Let's begin with the starting design, a 72-residue minibinder, and how it sat on its target, a cyclase from Rhodobacterales.

The target, possibly one domain of the protein: MQLLLQIDTPDYDGWKSTWDSGAEDRANSGLTQLQLWRAVDHGAAFALLEVHNPAHAKDWLAKETSFGGVTTATFLRTV

The starting binder: QRRKIEAEAKSREGRQRLVRAAYDAWIEYAESQGKSPDEYPELTITIRPNGVIVEADDEYEEALEEALERAA

Backbone model:
């Protein structure tokens, strides 16, 4: 199971600093960062995460609703 | 056919409850229909300051609406 995040943020550098500080919390939630992108021309980051523990990923996502902007989370499966 | 379900929340804690409720209802309904994890339809949760938008196959709409209403 994968989780694709789009995080709208007017301050990528501030968001990235907070994101990097949360690396241990993501790991403890069974999330592995597979890819991270920055939008070319607008304030957004995109993260692709592997979900090793769906129950912990749910709790992590609910807690992370304080990204300071709109977050779109899509749970995905490999086909 | 996919459906969008909106739920309002005035607080961070309210948004957190809605996110958990949507996810749990999605899993519980899929399991009640005998689906394995590789058969789960796509779930999208959009988190906004004023609430959440949940998007899933219309089969899940009633279960998601009930769960979001309870969590509100």
């Amino acid at each position: 199971m994968q989780l694709l995040l789009q995080i709208d943020t007017p301050d990528y550098d501030g968001w990235k600093s907070t994101w990097d500080s949360g690396a241990e919390d993501r790991a403890n939630s069974g999330l592995t960062q597979l890819q991270l992108w920055r939008a070319v021309d607008h304030g957004a980051a995109f993260a692709l995460l592997e979900v090793h523990n769906p129950a912990h990923a749910k709790d992590w996502l609910a807690k992370e609703t304080s990204f300071g902007g709109v977050t779109t989370a899509t749970f995905l499966r490999t086909v | 056919q996919r459906r969008k379900i909106e739920a309002e929340a005035k607080s961070r804690e309210g948004r957190q409850r809605l996110v958990r409720a949507a996810y749990d209802a999605w899993i519980e309904y899929a399991e009640s229909q005998g689906k394995s994890p590789d058969e789960y339809p796509e779930l999208t949760i959009t988190i906004r300051p004023n609430g959440v938008i949940v998007e899933a196959d219309d089969e899940y709409e009633e279960a998601l609406e009930e769960a979001l209403e309870r969590a509100a």

Every structure and outcome here was predicted by computer, and none was checked by experiment.

The binder held on in two ways. Its second strand paired with a target strand, with backbone hydrogen bonds from Leu43, Ile45 and Ile47 to the target's Phe75, Ala73 and Thr71. Its first helix lay against a target helix, where Val19 touched target Leu61 and Ala62, while Arg20 and Asp24 formed salt bridges with target Asp59 and Lys58. The loop between the binder's helix and strand reached target Arg77. Each candidate was built on the best binder so far, which I'll call the working design.

## Candidate 1: the connecting loop

With E39W+Y40H, the starting design remained the better predicted binder. Glu39 had grazed target Arg77, and Tyr40 had hydrogen-bonded to it through the backbone. The candidate could not be placed reliably, so contacts could not tell us which change hurt.

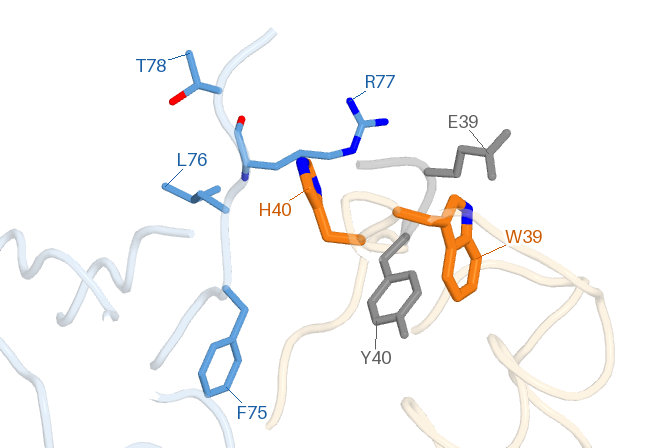
E39W+Y40H, laid onto the earlier design's pose near target Phe75 to Thr78, with old side chains gray, new ones orange and target residues blue. These views use one predicted model apiece and draw its polar contacts as dashes; the discussion ignores those that don't recur across predictions.

## Candidate 2: loop and strand

Following D38T+T44D, predicted binding was reduced. Asp38's backbone had bonded to target Arg77, and Thr44 to target Thr74, but now no dependable pose emerged. Aspartate generally suits strands less well than threonine, a possible cause that this pair could not isolate.

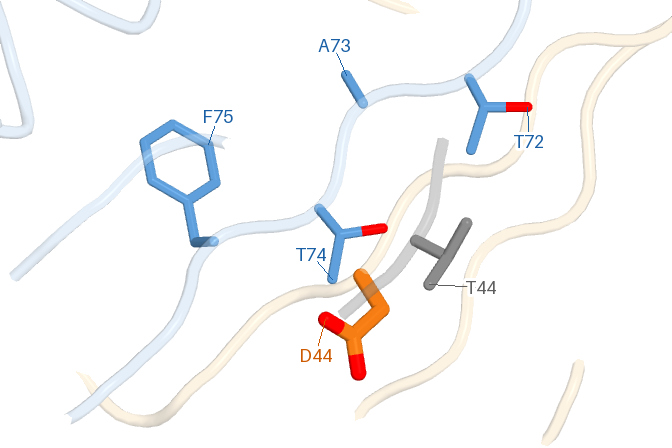
T44D beside target Thr72 to Phe75.

## Candidate 3: approaching the strand

Against the working design, Y40L+E42P was predicted to bind better, and both changes were kept. Leu40 only brushed target Arg77, and Pro42 touched target Thr74 more lightly than Glu42 had. However, binder Trp26 now met target Phe75. Perhaps the altered loop let these aromatic rings settle together.

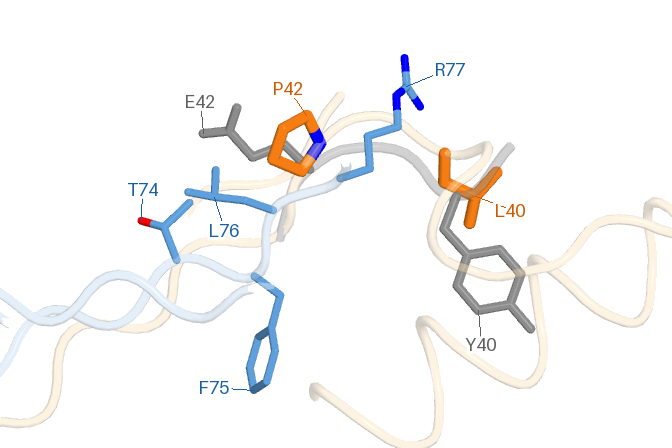
Y40L+E42P beside target Thr74 to Arg77.

## Candidate 4: the helix's tyrosine

After Y23V, predicted affinity improved, and valine stayed. Tyrosine had covered target Pro54, Lys58 and Phe75; valine kept the latter two. Binder Ile27 now reached target Pro54, Asp24 leaned on target Lys58, and Asp38 traded target Arg77 for Met1. The smaller hydrophobic side chain may have let its neighbours approach.

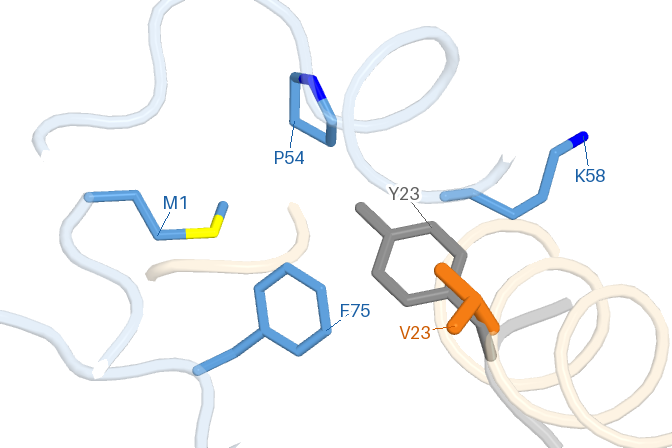
Y23V among target Met1, Pro54, Lys58 and Phe75.

## Candidate 5: reversing a charge

With R20E in place, the binder plausibly bound better in the prediction, so it became the working design. Glu20 still touched target Ala62, but a salt bridge to target Asp59 had become a meeting of like charges. Although binder Gln16 regained packing against target Lys63, the contacts did not really explain the gain.

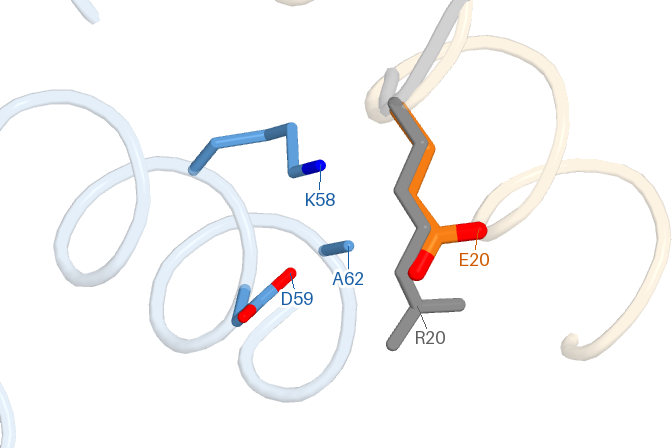
R20E near target Lys58, Asp59 and Ala62.

## Candidate 6: midway along the strand

Introducing T46L brought a decline in predicted binding. Threonine's hydrogen bond to target Thr72 gave way to leucine resting against that residue and target Val70. Other candidates lost this bond without penalty, so threonine's preference for strands may have mattered more.

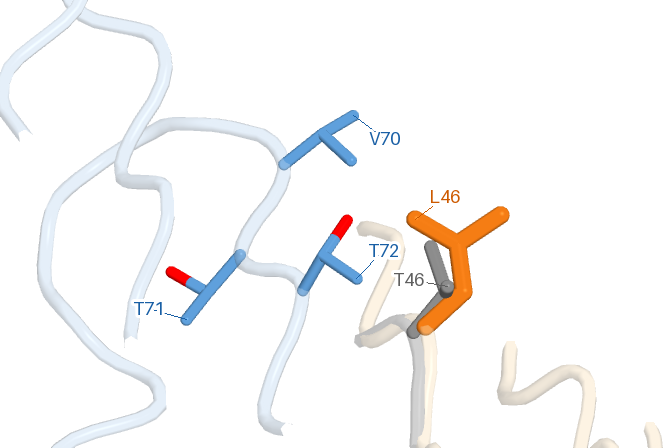
T46L beside target Val70, Thr71 and Thr72.

## Candidate 7: around the target's Leu61

With V19I+I47H, the working design remained by far the better predicted binder. Val19 and Ile47 had both contacted target Leu61, and the candidate had no trustworthy placement. Extra bulk or a polar ring could have disturbed this hydrophobic patch; neither was tested alone.

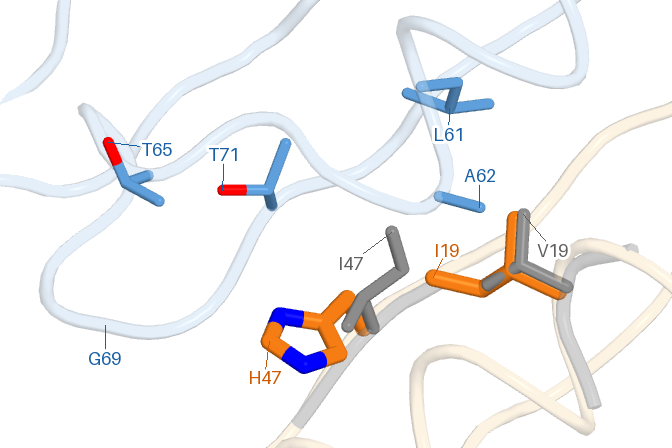
V19I+I47H among target Leu61, Ala62, Thr65, Gly69 and Thr71.

## Candidate 8: glycine in the loop

Following D38G, computed binding was essentially unaltered, and aspartate stayed. Asp38 had rested against target Met1, whereas glycine only skimmed target Met1 and Arg77. That side chain apparently contributed little.

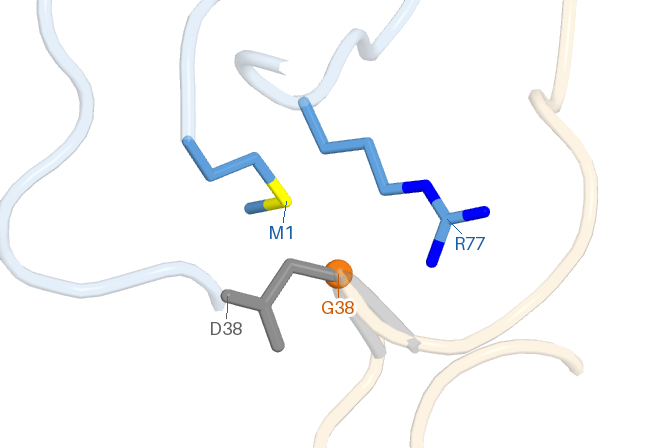
D38G near target Met1 and Arg77.

## Candidate 9: early in the helix

Compared with the working design, Q16F was predicted to bind worse. Phenylalanine lay against target Ala62 and Lys63, just as glutamine had, but binder Val23 lost target Phe75. The rigid ring may have nudged the helix out of position.

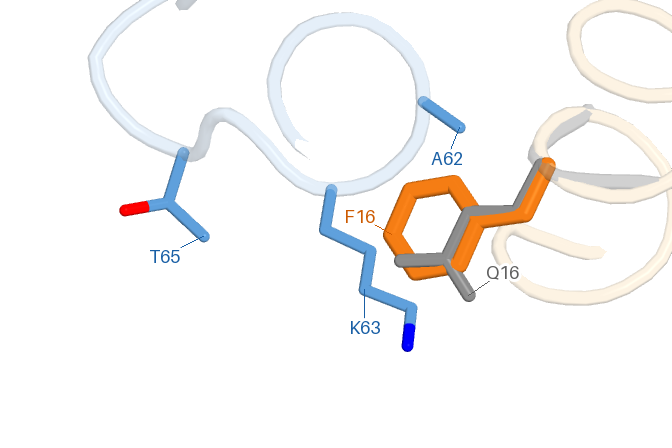
Q16F near target Ala62, Lys63 and Thr65.

## Candidate 10: two smaller side chains

After V23S+D24A, predicted affinity fell sharply. Ser23 kept target Lys58 but lost target Phe75, and Ala24 could not form the salt bridge to that lysine. Hydrophobic contact and charge pairing vanished together, so either might have been responsible.

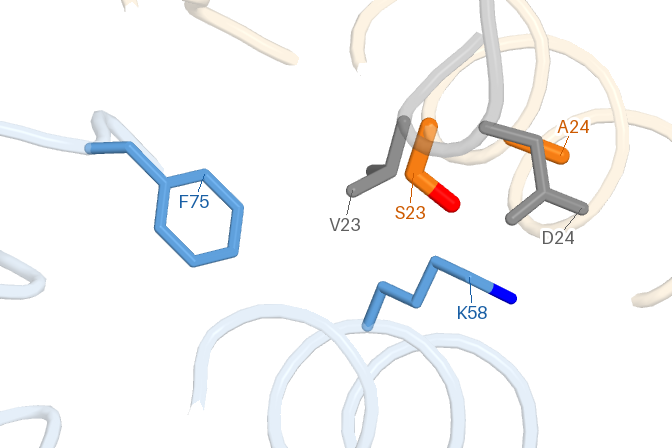
V23S+D24A beside target Lys58 and Phe75.

## Candidate 11: the paired strand and its loop

With D38A+L43K+I45L in place, the binder was expected to bind far worse. Leu43 and Ile45 had paired with the backbone of target Phe75 and Ala73; now the pose was uncertain. Since position 38 had tolerated glycine, I would suspect the strand changes, particularly a charge replacing leucine.

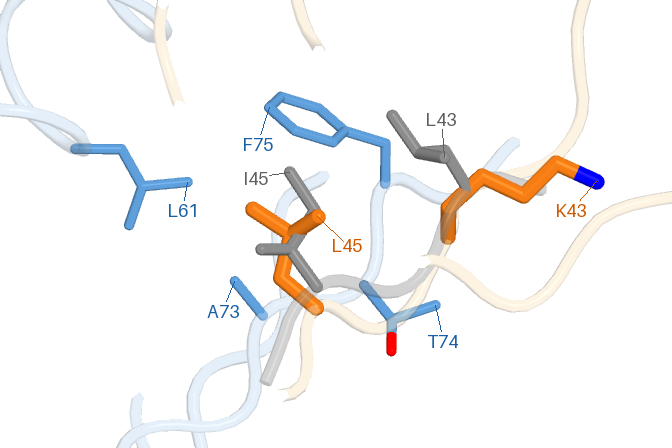
L43K+I45L, laid onto the earlier design's pose near target Leu61, Ala73, Thr74 and Phe75.

## Candidate 12: ahead of the helix

Introducing R12N gave no real shift in predicted binding, and arginine was retained. Arg12 had hydrogen-bonded to the backbone of target Lys63, while the shorter asparagine made no lasting contact. That bond appeared dispensable.

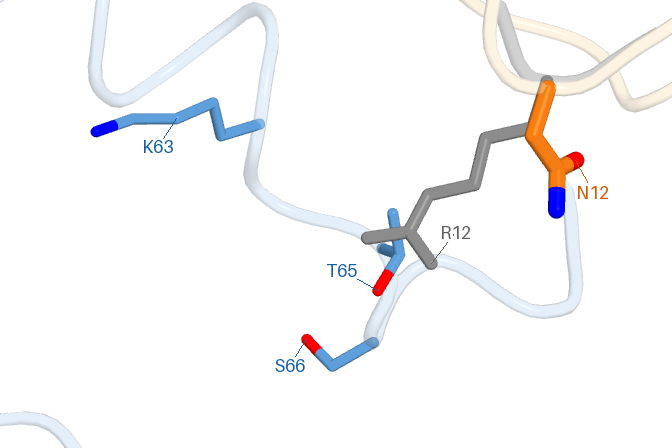
R12N near target Lys63, Thr65 and Ser66.

## Candidate 13: an acid in the loop

With L40E, the working design stayed far ahead in predicted binding. By now Leu40's backbone was hydrogen-bonded to target Arg77. An acid near arginine might sound attractive, yet no reliable pose resulted. Leucine's hydrophobic side chain may have helped shape the loop.

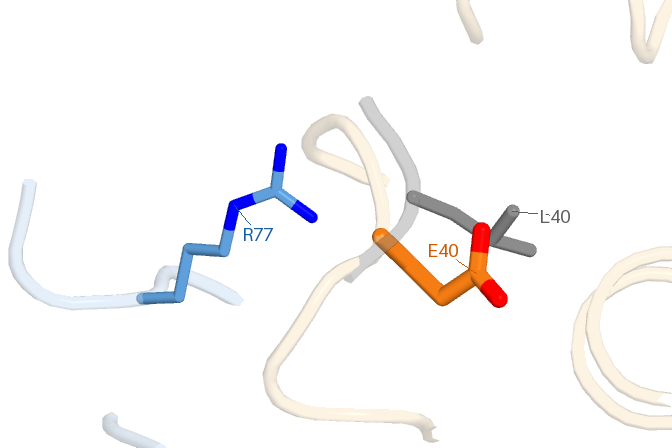
L40E beside target Arg77.

## Candidate 14: three helix positions

Following L18K+E20R+V23I, modelled binding was about the same, and the working design stood. Position 18 stayed clear of the target, Ile23 kept valine's partners, and Arg20 restored the salt bridge to target Asp59. Again that bridge brought no evident advantage, though the accompanying changes could have masked one.

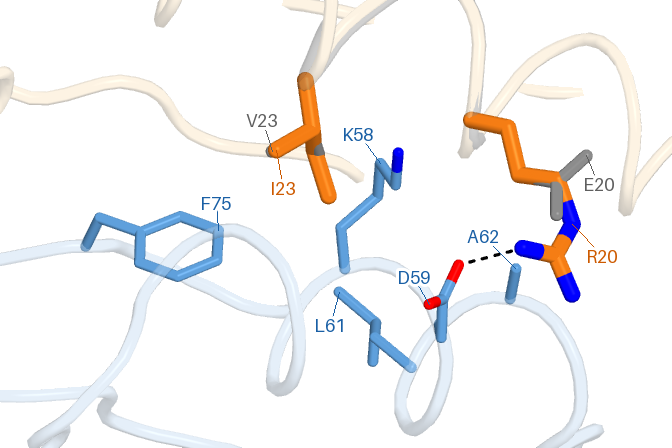
E20R+V23I among target Lys58, Asp59, Leu61, Ala62 and Phe75.

## Candidate 15: along the helix face

Against the working design, E20F+I27L was predicted to bind far better, and both changes were carried forward. Phe20 removed the like charge beside target Asp59 and lay against target Lys58 and Ala62. Leu27 kept target Pro54 and also reached that lysine. Lysine's long hydrocarbon stem offers a nonpolar surface, which may explain the gain, although neither change could be credited alone.

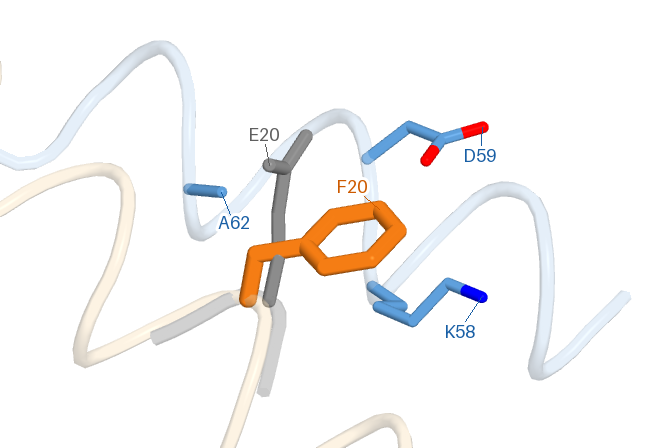
E20F near target Lys58, Asp59 and Ala62.

## Candidate 16: helix ends and loop

After Q16R+A30G+P41E, predicted affinity improved, and all three joined the working design. Arg16 lay along target Ala62 and Lys63, giving up glutamine's hydrogen bond to the latter's backbone. Position 30 remained off the interface. Where proline had grazed target Arg77, Glu41 formed a salt bridge, and binder Pro42 gained contact with target Leu76. The bridge was a plausible contributor, but was never isolated.

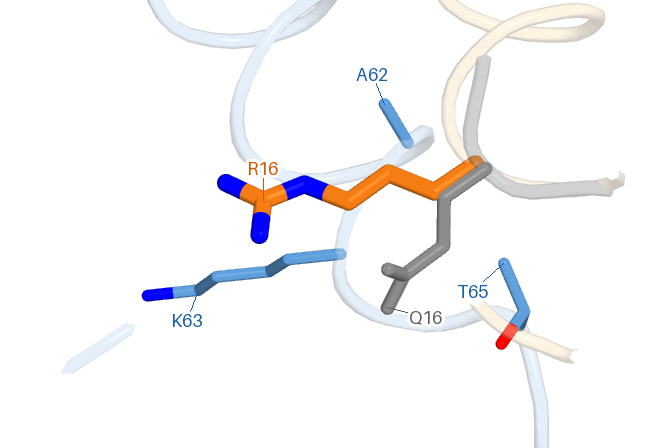
Q16R near target Ala62, Lys63 and Thr65.

## Candidate 17: tryptophan and leucine

With W26K+L40T in place, the binder was expected to bind much worse. Trp26 had covered target Met1 and Phe75, whereas lysine scarcely reached the latter. Thr40 also lost the backbone bond to target Arg77. Both changes replaced hydrophobic side chains with polar ones, and either could have been costly.

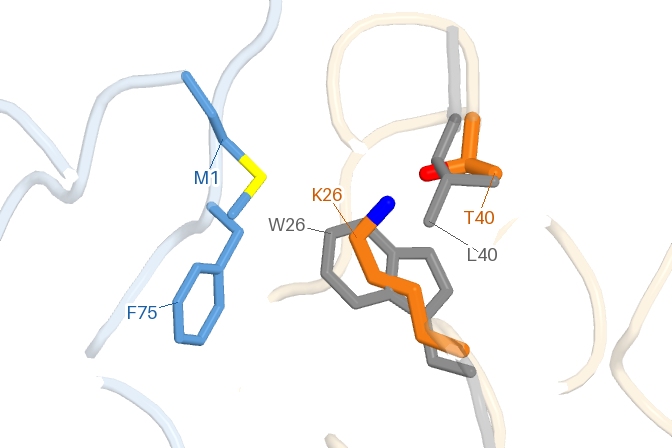
W26K+L40T with target Met1 and Phe75.

## Candidate 18: opposite the target's Pro54

Introducing L27H lowered predicted binding. Histidine still touched target Pro54, but binder Trp26 lost target Met1, and Asp24 lost its packing against target Lys58. A polar ring probably fitted this nonpolar spot less well than leucine or isoleucine.

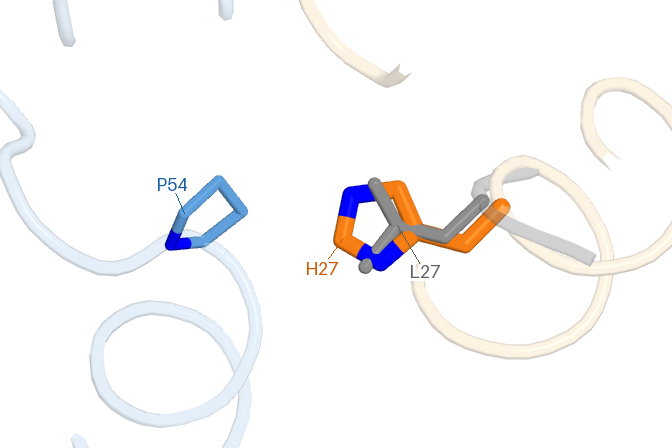
L27H beside target Pro54.

## Candidate 19: methionine in the strand

With L43M, the working design remained the better predicted binder. Met43 preserved the backbone bond to target Phe75 and even added packing against it, so the contacts left this result unexplained.

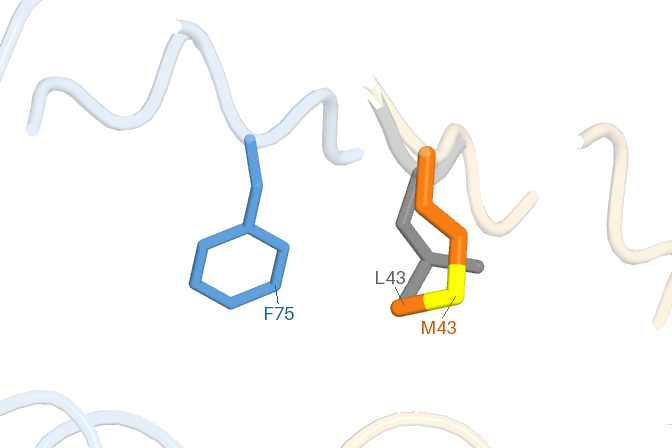
L43M beside target Phe75.

## What the predictions favored

The best design overall was candidate 16, predicted to bind far better than the start. It carried Q16R+R20F+Y23V+I27L+A30G+Y40L+P41E+E42P, and its interface was modelled with confidence.

Its sequence: QRRKIEAEAKSREGRRRLVFAAVDAWLEYGESQGKSPDELEPLTITIRPNGVIVEADDEYEEALEEALERAA

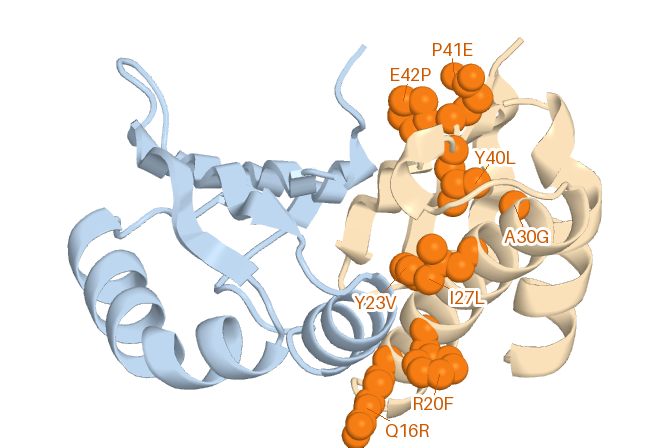
The whole final complex, with the target pale blue, the binder pale orange and side chains that differ from the start as orange spheres.

So what did this target want? First, the predictions favored a partner for its strand: hydrophobic Leu43, Ile45 and Ile47 on the binder, pairing through their backbones, with threonines between them. Every candidate that altered this stretch fared worse, though often alongside other changes.

Second, they favored a largely hydrophobic helix face. Binder Val19 met target Leu61, Phe20 met target Lys58, compact Val23 and aromatic Trp26 met target Phe75, and Leu27 met target Pro54. Around this face, the best design kept hydrophobic Leu40 in its loop and set two acids, Asp24 and Glu41, against target Lys58 and Arg77. Binder positions 12 and 38 looked forgiving.

Finally, the predictions argued against polar replacements for the binder's hydrophobic interface residues, an acid at position 40, phenylalanine at 16 and bulky tyrosine at 23. They also gave no reason to chase every salt bridge: opposite target Asp59, the favored design carried phenylalanine where the start had arginine.